Client: The target is a DUF6705 domain-containing protein from Weeksellaceae.

Target sequence: MNLSINAQNTISLDQAYQYINGNEGIPDNVSYIKDINNKLNPFIGIWKGSYDNKVLEIKFEKKVNDGNSDLFWDRLYGRLLVKNSINGSVLLNSMNNNLTDTGVMIGSTFQRNTYMLNFVYKSECNDFGMVYIEKLNNNSITLYFNRNSDLIYDMSSQCPNYRDYNTLLPLRKITLTKQ

Starting minibinder: SFEKQIKEFVEKSSDEEDKKLAEEIIEKVKGKSSKSAQVLLEFAQPRLSDPKIILVYLLVSISRFFQ

The two are predicted to dock like this:
Amino acid sequence: MNLSINAQNTISLDQAYQYINGNEGIPDNVSYIKDINNKLNPFIGIWKGSYDNKVLEIKFEKKVNDGNSDLFWDRLYGRLLVKNSINGSVLLNSMNNNLTDTGVMIGSTFQRNTYMLNFVYKSECNDFGMVYIEKLNNNSITLYFNRNSDLIYDMSSQCPNYRDYNTLLPLRKITLTKQ
Amino acid sequence: SFEKQIKEFVEKSSDEEDKKLAEEIIEKVKGKSSKSAQVLLEFAQPRLSDPKIILVYLLVSISRFFQ
Repeated sequence: MNLSINAQNTISLDQAYQYINGNEGIPDNVSYIKDINNKLNPFIGIWKGSYDNKVLEIKFEKKVNDGNSDLFWDRLYGRLLVKNSINGSVLLNSMNNNLTDTGVMIGSTFQRNTYMLNFVYKSECNDFGMVYIEKLNNNSITLYFNRNSDLIYDMSSQCPNYRDYNTLLPLRKITLTKQ
Repeated sequence: SFEKQIKEFVEKSSDEEDKKLAEEIIEKVKGKSSKSAQVLLEFAQPRLSDPKIILVYLLVSISRFFQ
């Protein structure tokens, strides 16, 4: 594949965000959403933190030119291990999951310095949405989660204890430390 | 095509609301780039098990894209 051809049909992760929040979506002639300035690279690695009686470990890996024949992306995939910090029980372990499996975060775009990843845990409990990460310094990142709050269908029969359900990931910003 | 994929997705459903949601999704992308919508479908199908959840996810996400 020739670099000059891809450069004409290539946009940045920041430009992709602008199209997604505009009126038209990603243009049909775009074939590659590229991490032009390597803004994803500082997130690569293993990050750990605690919140709400839980310990979270996330492993981010960067995939260059990821995708299929119509559209390729530079993006992060995030695998995680979440444990109850009091009794040590595993709430989610996607460290060995396939990249397309539930519990593996898949990145999308940058809004300035915030990177957004899609995440699904328990869709029947409305526990799926967007993860937001941002570099704080060389050794730490911030993370928070936002549900797809526009889901309006009652899933209570499919979600045990739906009224008392708390999301796996924090709805408030927390700090993770590089391991 | 995206329209064909959505119609095939709901073809097996006995729930008329699913078919109505599919029609709304198709109308929202009409005359616009389907590339963003196709990426959303490819994300959702292997991860979300309930057809109605997938359709609502698509409709909400596409509505944010096309305001």

Consultant: All structures and binding outcomes here are computed predictions, not measurements.

Client: The first mutant combines R47W and I53R. The binder's loop residue Arg47 hydrogen-bonds to the target's Leu99 backbone and Thr102, and rests against Thr100 and Val120. Its Ile53, in helix 4, contacts the target's Ser123, Phe128 and Met155.

Consultant: The pair is predicted to weaken binding, and no reliable pose emerges. Tryptophan may not reproduce arginine's bonding, or a charge may suit the Phe128 patch poorly; either could be responsible.

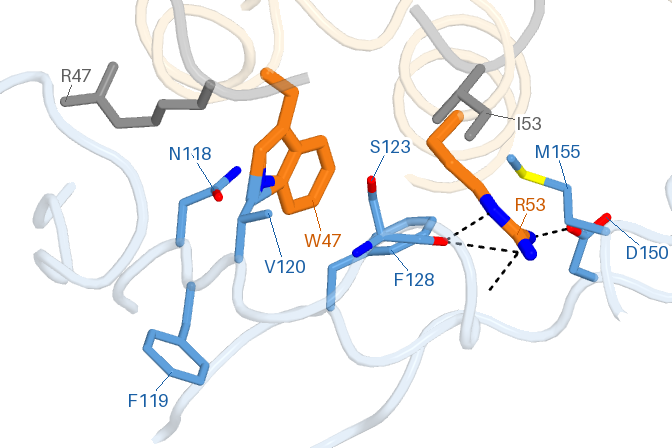
R47W and I53R near Val120, Ser123 and Phe128, with old side chains gray, new ones orange and target residues blue. Here and below, any dashes link polar atoms that lie close in one sampled model; the text follows the consensus of the predictions, so the two can differ.

Client: What about R47K alone, at that same Leu99 to Thr102 loop of the target?

Consultant: It is predicted to diminish binding sharply, leaving the binder's placement uncertain. Charge is evidently insufficient: lysine probably lacks the reach and hydrogen-bonding geometry of arginine's guanidinium group.

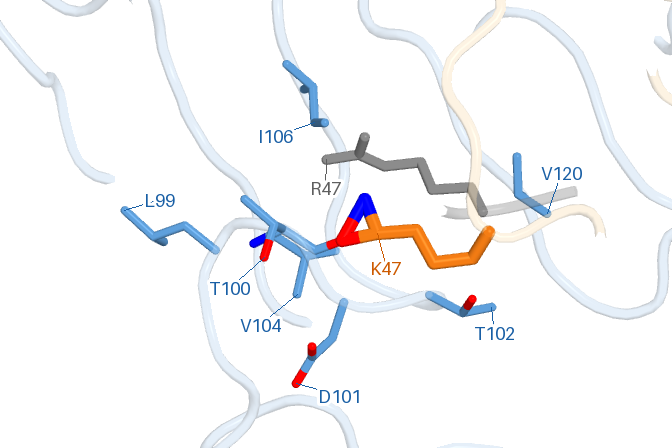
R47K beside the target's Leu99, Thr100 and Thr102.

Client: And E17I with D50R? The binder's Glu17, in helix 2, only grazes the target's Tyr153, and its loop residue Asp50 brushes Gln158.

Consultant: This is a much poorer predicted binder, with no dependable pose. Such faint contacts don't explain it, though losing two negative charges might disturb the binder itself.

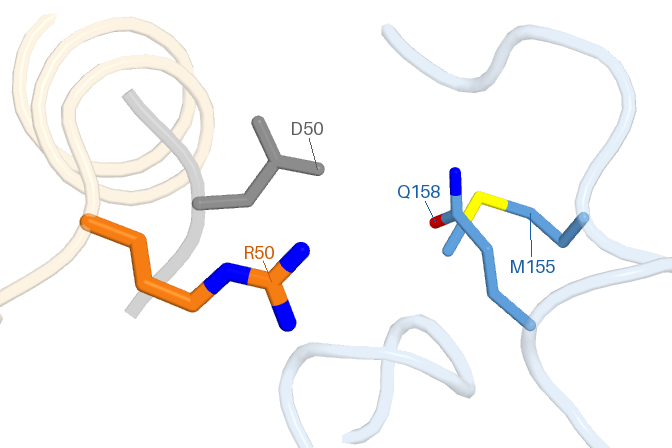
D50R near the target's Met155 and Gln158.

Client: How does R47E fare, replacing the arginine bonded to the target's Leu99 backbone?

Consultant: It is predicted to be very damaging, and the model finds no convincing arrangement. Glutamate is shorter and cannot donate a hydrogen bond to a backbone carbonyl, which likely matters here.

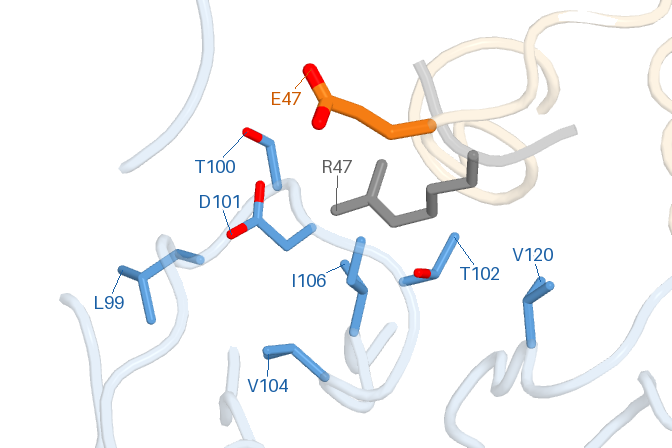
R47E with the target's Leu99, Thr100 and Val120.

Client: Take F65I, in helix 4, where the binder's Phe65 lies against the target's Ile20.

Consultant: That is predicted to strengthen binding greatly, and the mutant becomes the parent sequence. Ile65 still meets Ile20. A compact aliphatic side chain may fit better than a ring, though the retained contact alone doesn't explain so large a gain.

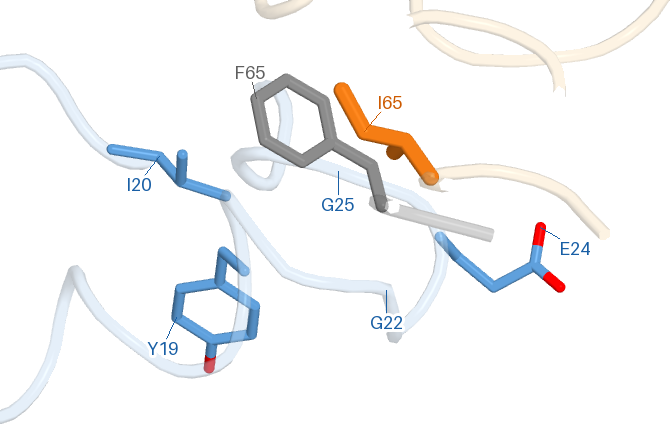
F65I among the target's Tyr19, Ile20 and Glu24.

Client: What of V39N? Val39, in the binder's helix 3, sits on the target's Trp73.

Consultant: Binding is predicted to weaken, so the parent stays. Asn39 keeps that contact, and the binder's Ser34 gains a backbone hydrogen bond to the target's Asp28, but a polar amide is presumably a poorer partner for the indole ring.

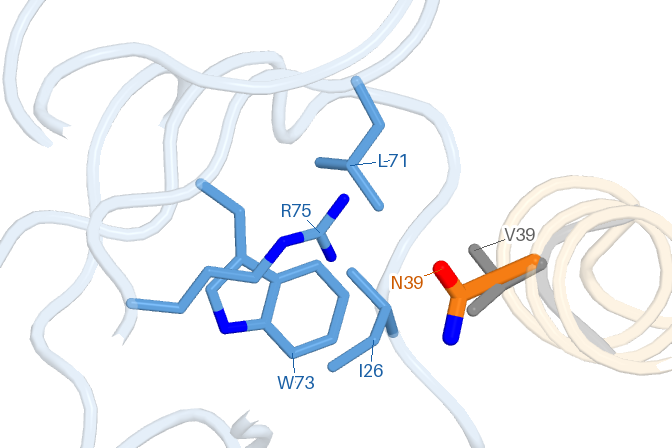
V39N near the target's Ile26, Leu71 and Trp73.

Client: Consider L48V with V56I. The binder's loop residue Leu48 covers the target's Val120 and Phe128, while Val56, in helix 4, touches Leu151 and Tyr153.

Consultant: Together they are predicted to diminish binding substantially. Val48 only skims Val120 and Ser123, and Ile56 keeps just Tyr153. The binder shifts: its Gln38 gains the target's Asp70 and Leu71, but its Phe43 leaves Ile106 and hydrogen bonds to Asp28 break. Valine may be too short at 48, or isoleucine too bulky at 56.

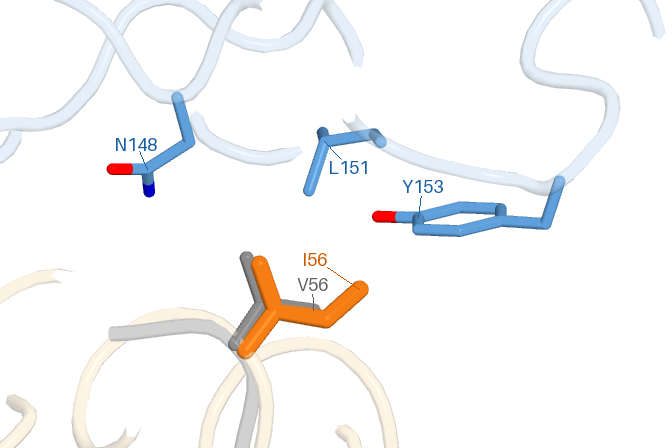
V56I near the target's Leu151 and Tyr153, with the old binder superimposed on the new pose.

Client: And R64K? In the parent, Arg64 of helix 4 hydrogen-bonds to the target's Asn21.

Consultant: The mutant is a far poorer predicted binder. Lys64 trades that bond for packing and a salt bridge with the target's Asp150. Those contacts look favorable and don't account for the drop; arginine's broader hydrogen-bonding group may matter.

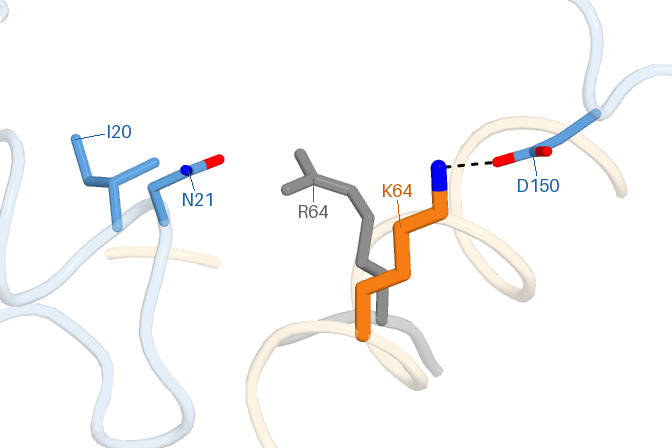
R64K with the target's Ile20, Asn21 and Asp150.

Client: Suppose L48A joins V56S, shrinking the side chains that meet the target's Val120 and Phe128, and its Leu151 and Tyr153.

Consultant: That is predicted to be severely damaging, with no trustworthy pose. Both replacements remove hydrophobic surface, a plausible cause, but this mutant cannot separate them.

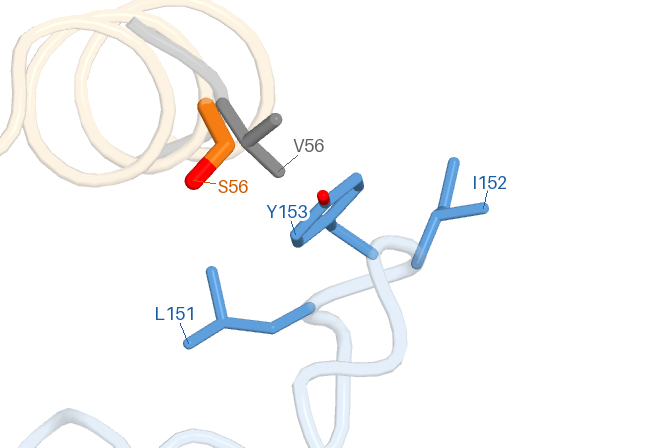
V56S near the target's Leu151, Ile152 and Tyr153, with the mutant superimposed on the earlier pose.

Client: How about E42D with V56S? The binder's Glu42, in helix 3, hardly reaches the target's Asn68, and Val56 still leans on Leu151 and Tyr153.

Consultant: This pair is predicted to boost binding and is carried forward in the parent sequence. Asp42 hydrogen-bonds to Asn68, and Ser56 to the target's Ile152 backbone. The binder's Leu48 and Ser49 also gain contact with Ser123, and its Ile65 with Glu24. Short polar side chains may let it settle closer, though neither replacement can take sole credit. Since serine is acceptable here, L48A looks the likelier problem in the previous mutant.

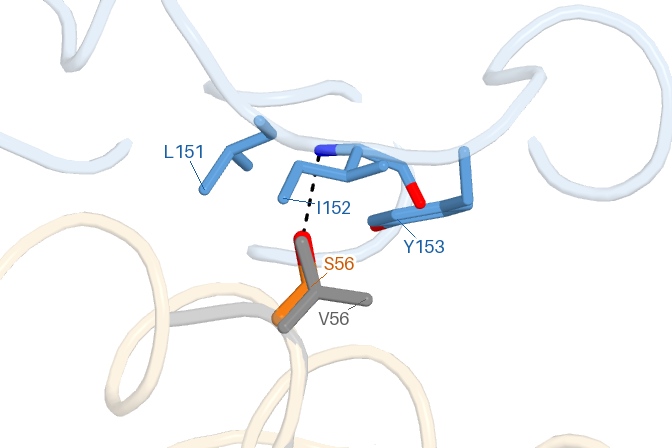
V56S beside the target's Leu151, Ile152 and Tyr153.

Client: What happens with P46G and Q67N? Both are in binder loops, Pro46 resting on the target's Thr100 and Gln67 just brushing Gly22.

Consultant: They make a poorer predicted binder and are dropped. Gly46 scarcely touches Thr100. Asn67 reaches the target's Asn23, but the binder's Ile65 loses Glu24 and its Leu48 loses Ser123. Glycine may loosen the loop holding Arg47, or the terminal replacement may displace Ile65.

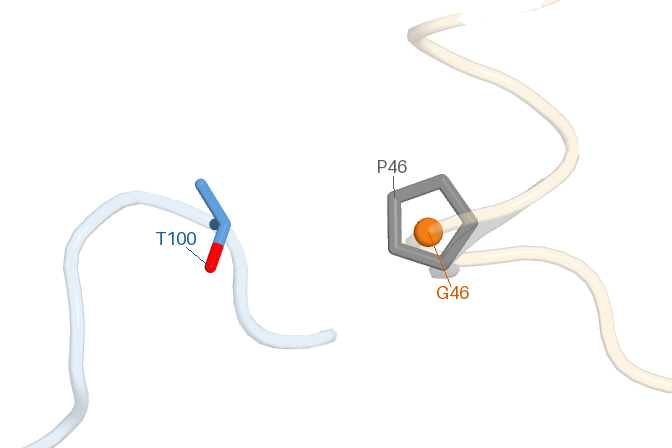
P46G next to the target's Thr100.

Client: And I53L? Ile53 now contacts the target's Ser123, Glu124, Phe128 and Tyr153.

Consultant: It is predicted to be tolerated, with essentially no change, so the parent is kept. Leu53 retains all but Glu124. The binder's Asp50 gains a hydrogen bond to Tyr153, while its Leu48 loses Ser123. Either aliphatic shape seems to serve.

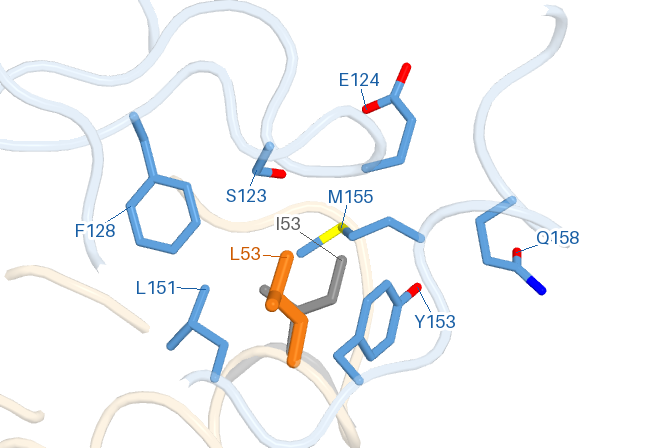
I53L among the target's Ser123, Phe128 and Tyr153.

Client: Take F43I with R47K. The binder's Phe43, in helix 3, lies across the target's Ile106, Asn118 and Val120, and Arg47 still grips the Leu99 to Thr102 loop.

Consultant: Predicted binding weakens drastically, and the pose is unresolved. R47K was very damaging before, so this says little about F43I.

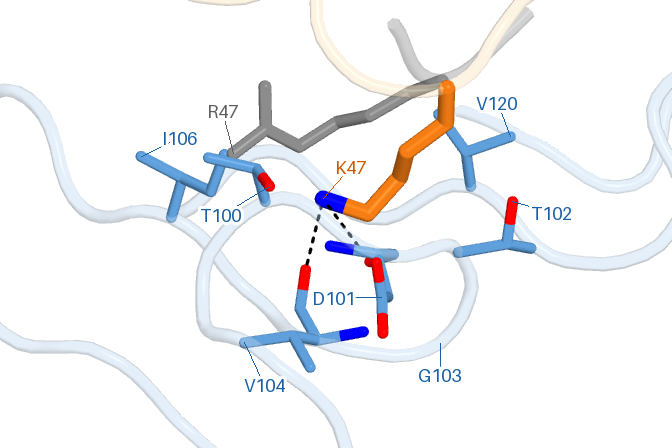
R47K near the target's Thr100, Thr102 and Ile106.

Client: What about R47K alone in this parent, with the same arginine contacts at stake?

Consultant: Again it is predicted to diminish binding steeply, without a credible pose. The gains elsewhere apparently cannot replace arginine's hold on that loop.

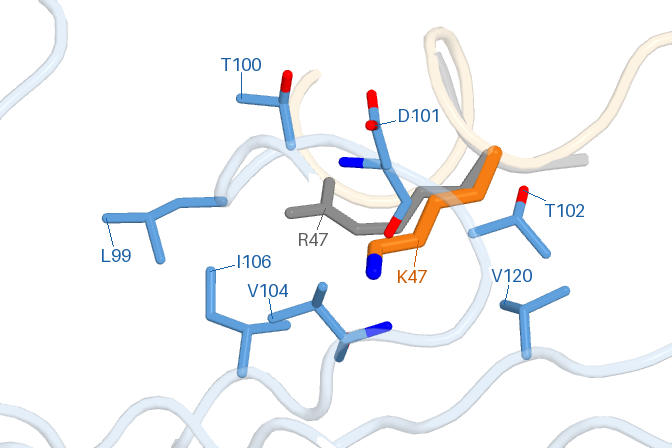
R47K by the target's Leu99 and Thr102, with the mutant superimposed on the earlier pose.

Client: And R47K with A37L? Ala37, in the binder's helix 3, makes no consistent contact with the target.

Consultant: This is also a much poorer predicted binder, with uncertain placement. Losing arginine is probably sufficient, leaving leucine's own effect unknown.

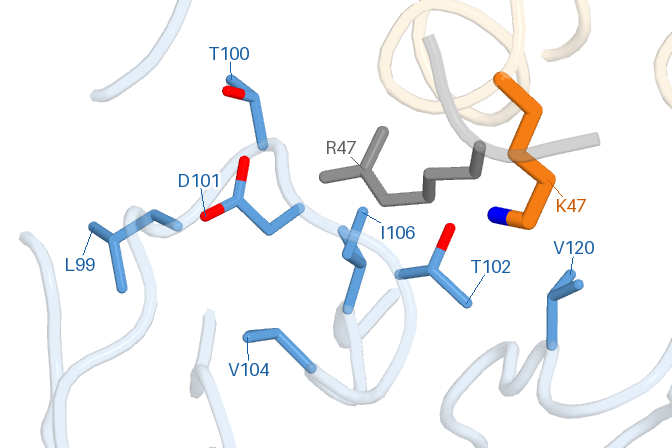
R47K beside the target's Leu99, Thr100 and Val120.

Client: Which design is best overall?

Consultant: The one carrying F65I, E42D and V56S, a far better predicted binder than the start, with a confidently modelled interface.

Final sequence: SFEKQIKEFVEKSSDEEDKKLAEEIIEKVKGKSSKSAQVLLDFAQPRLSDPKIILSYLLVSISRIFQ

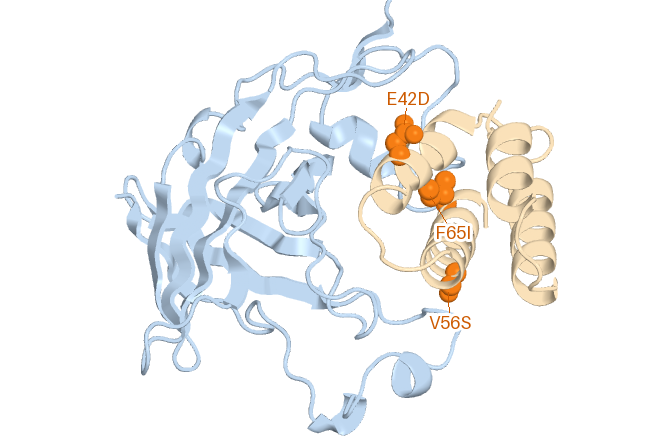
The final complex, with the target pale blue, the binder pale orange and side chains that differ from the start as orange spheres.

Client: What does this target want from a binder?

Consultant: The predictions favor arginine at binder position 47, against the target's Leu99 to Thr102 loop, and at 64, near Asp150. They favor hydrophobic side chains elsewhere: valine at 39 on Trp73, isoleucine at 65 on Ile20, isoleucine or leucine at 53 on Phe128, and probably leucine at 48 on Val120 and Phe128. Aspartate at 42 and serine at 56 are favored as a pair, bonding to Asn68 and the Ile152 backbone.

The best model also rests the binder's Phe43 on Ile106 and Val120, and bonds its Ser33, Lys35 and Ser36 to the target's Ile26 to Val30 loop, though none was tested alone. The predictions argue against lysine for either arginine, glutamate at 47, asparagine at 39 and, less certainly, shortening Leu48 or swapping Pro46 for glycine.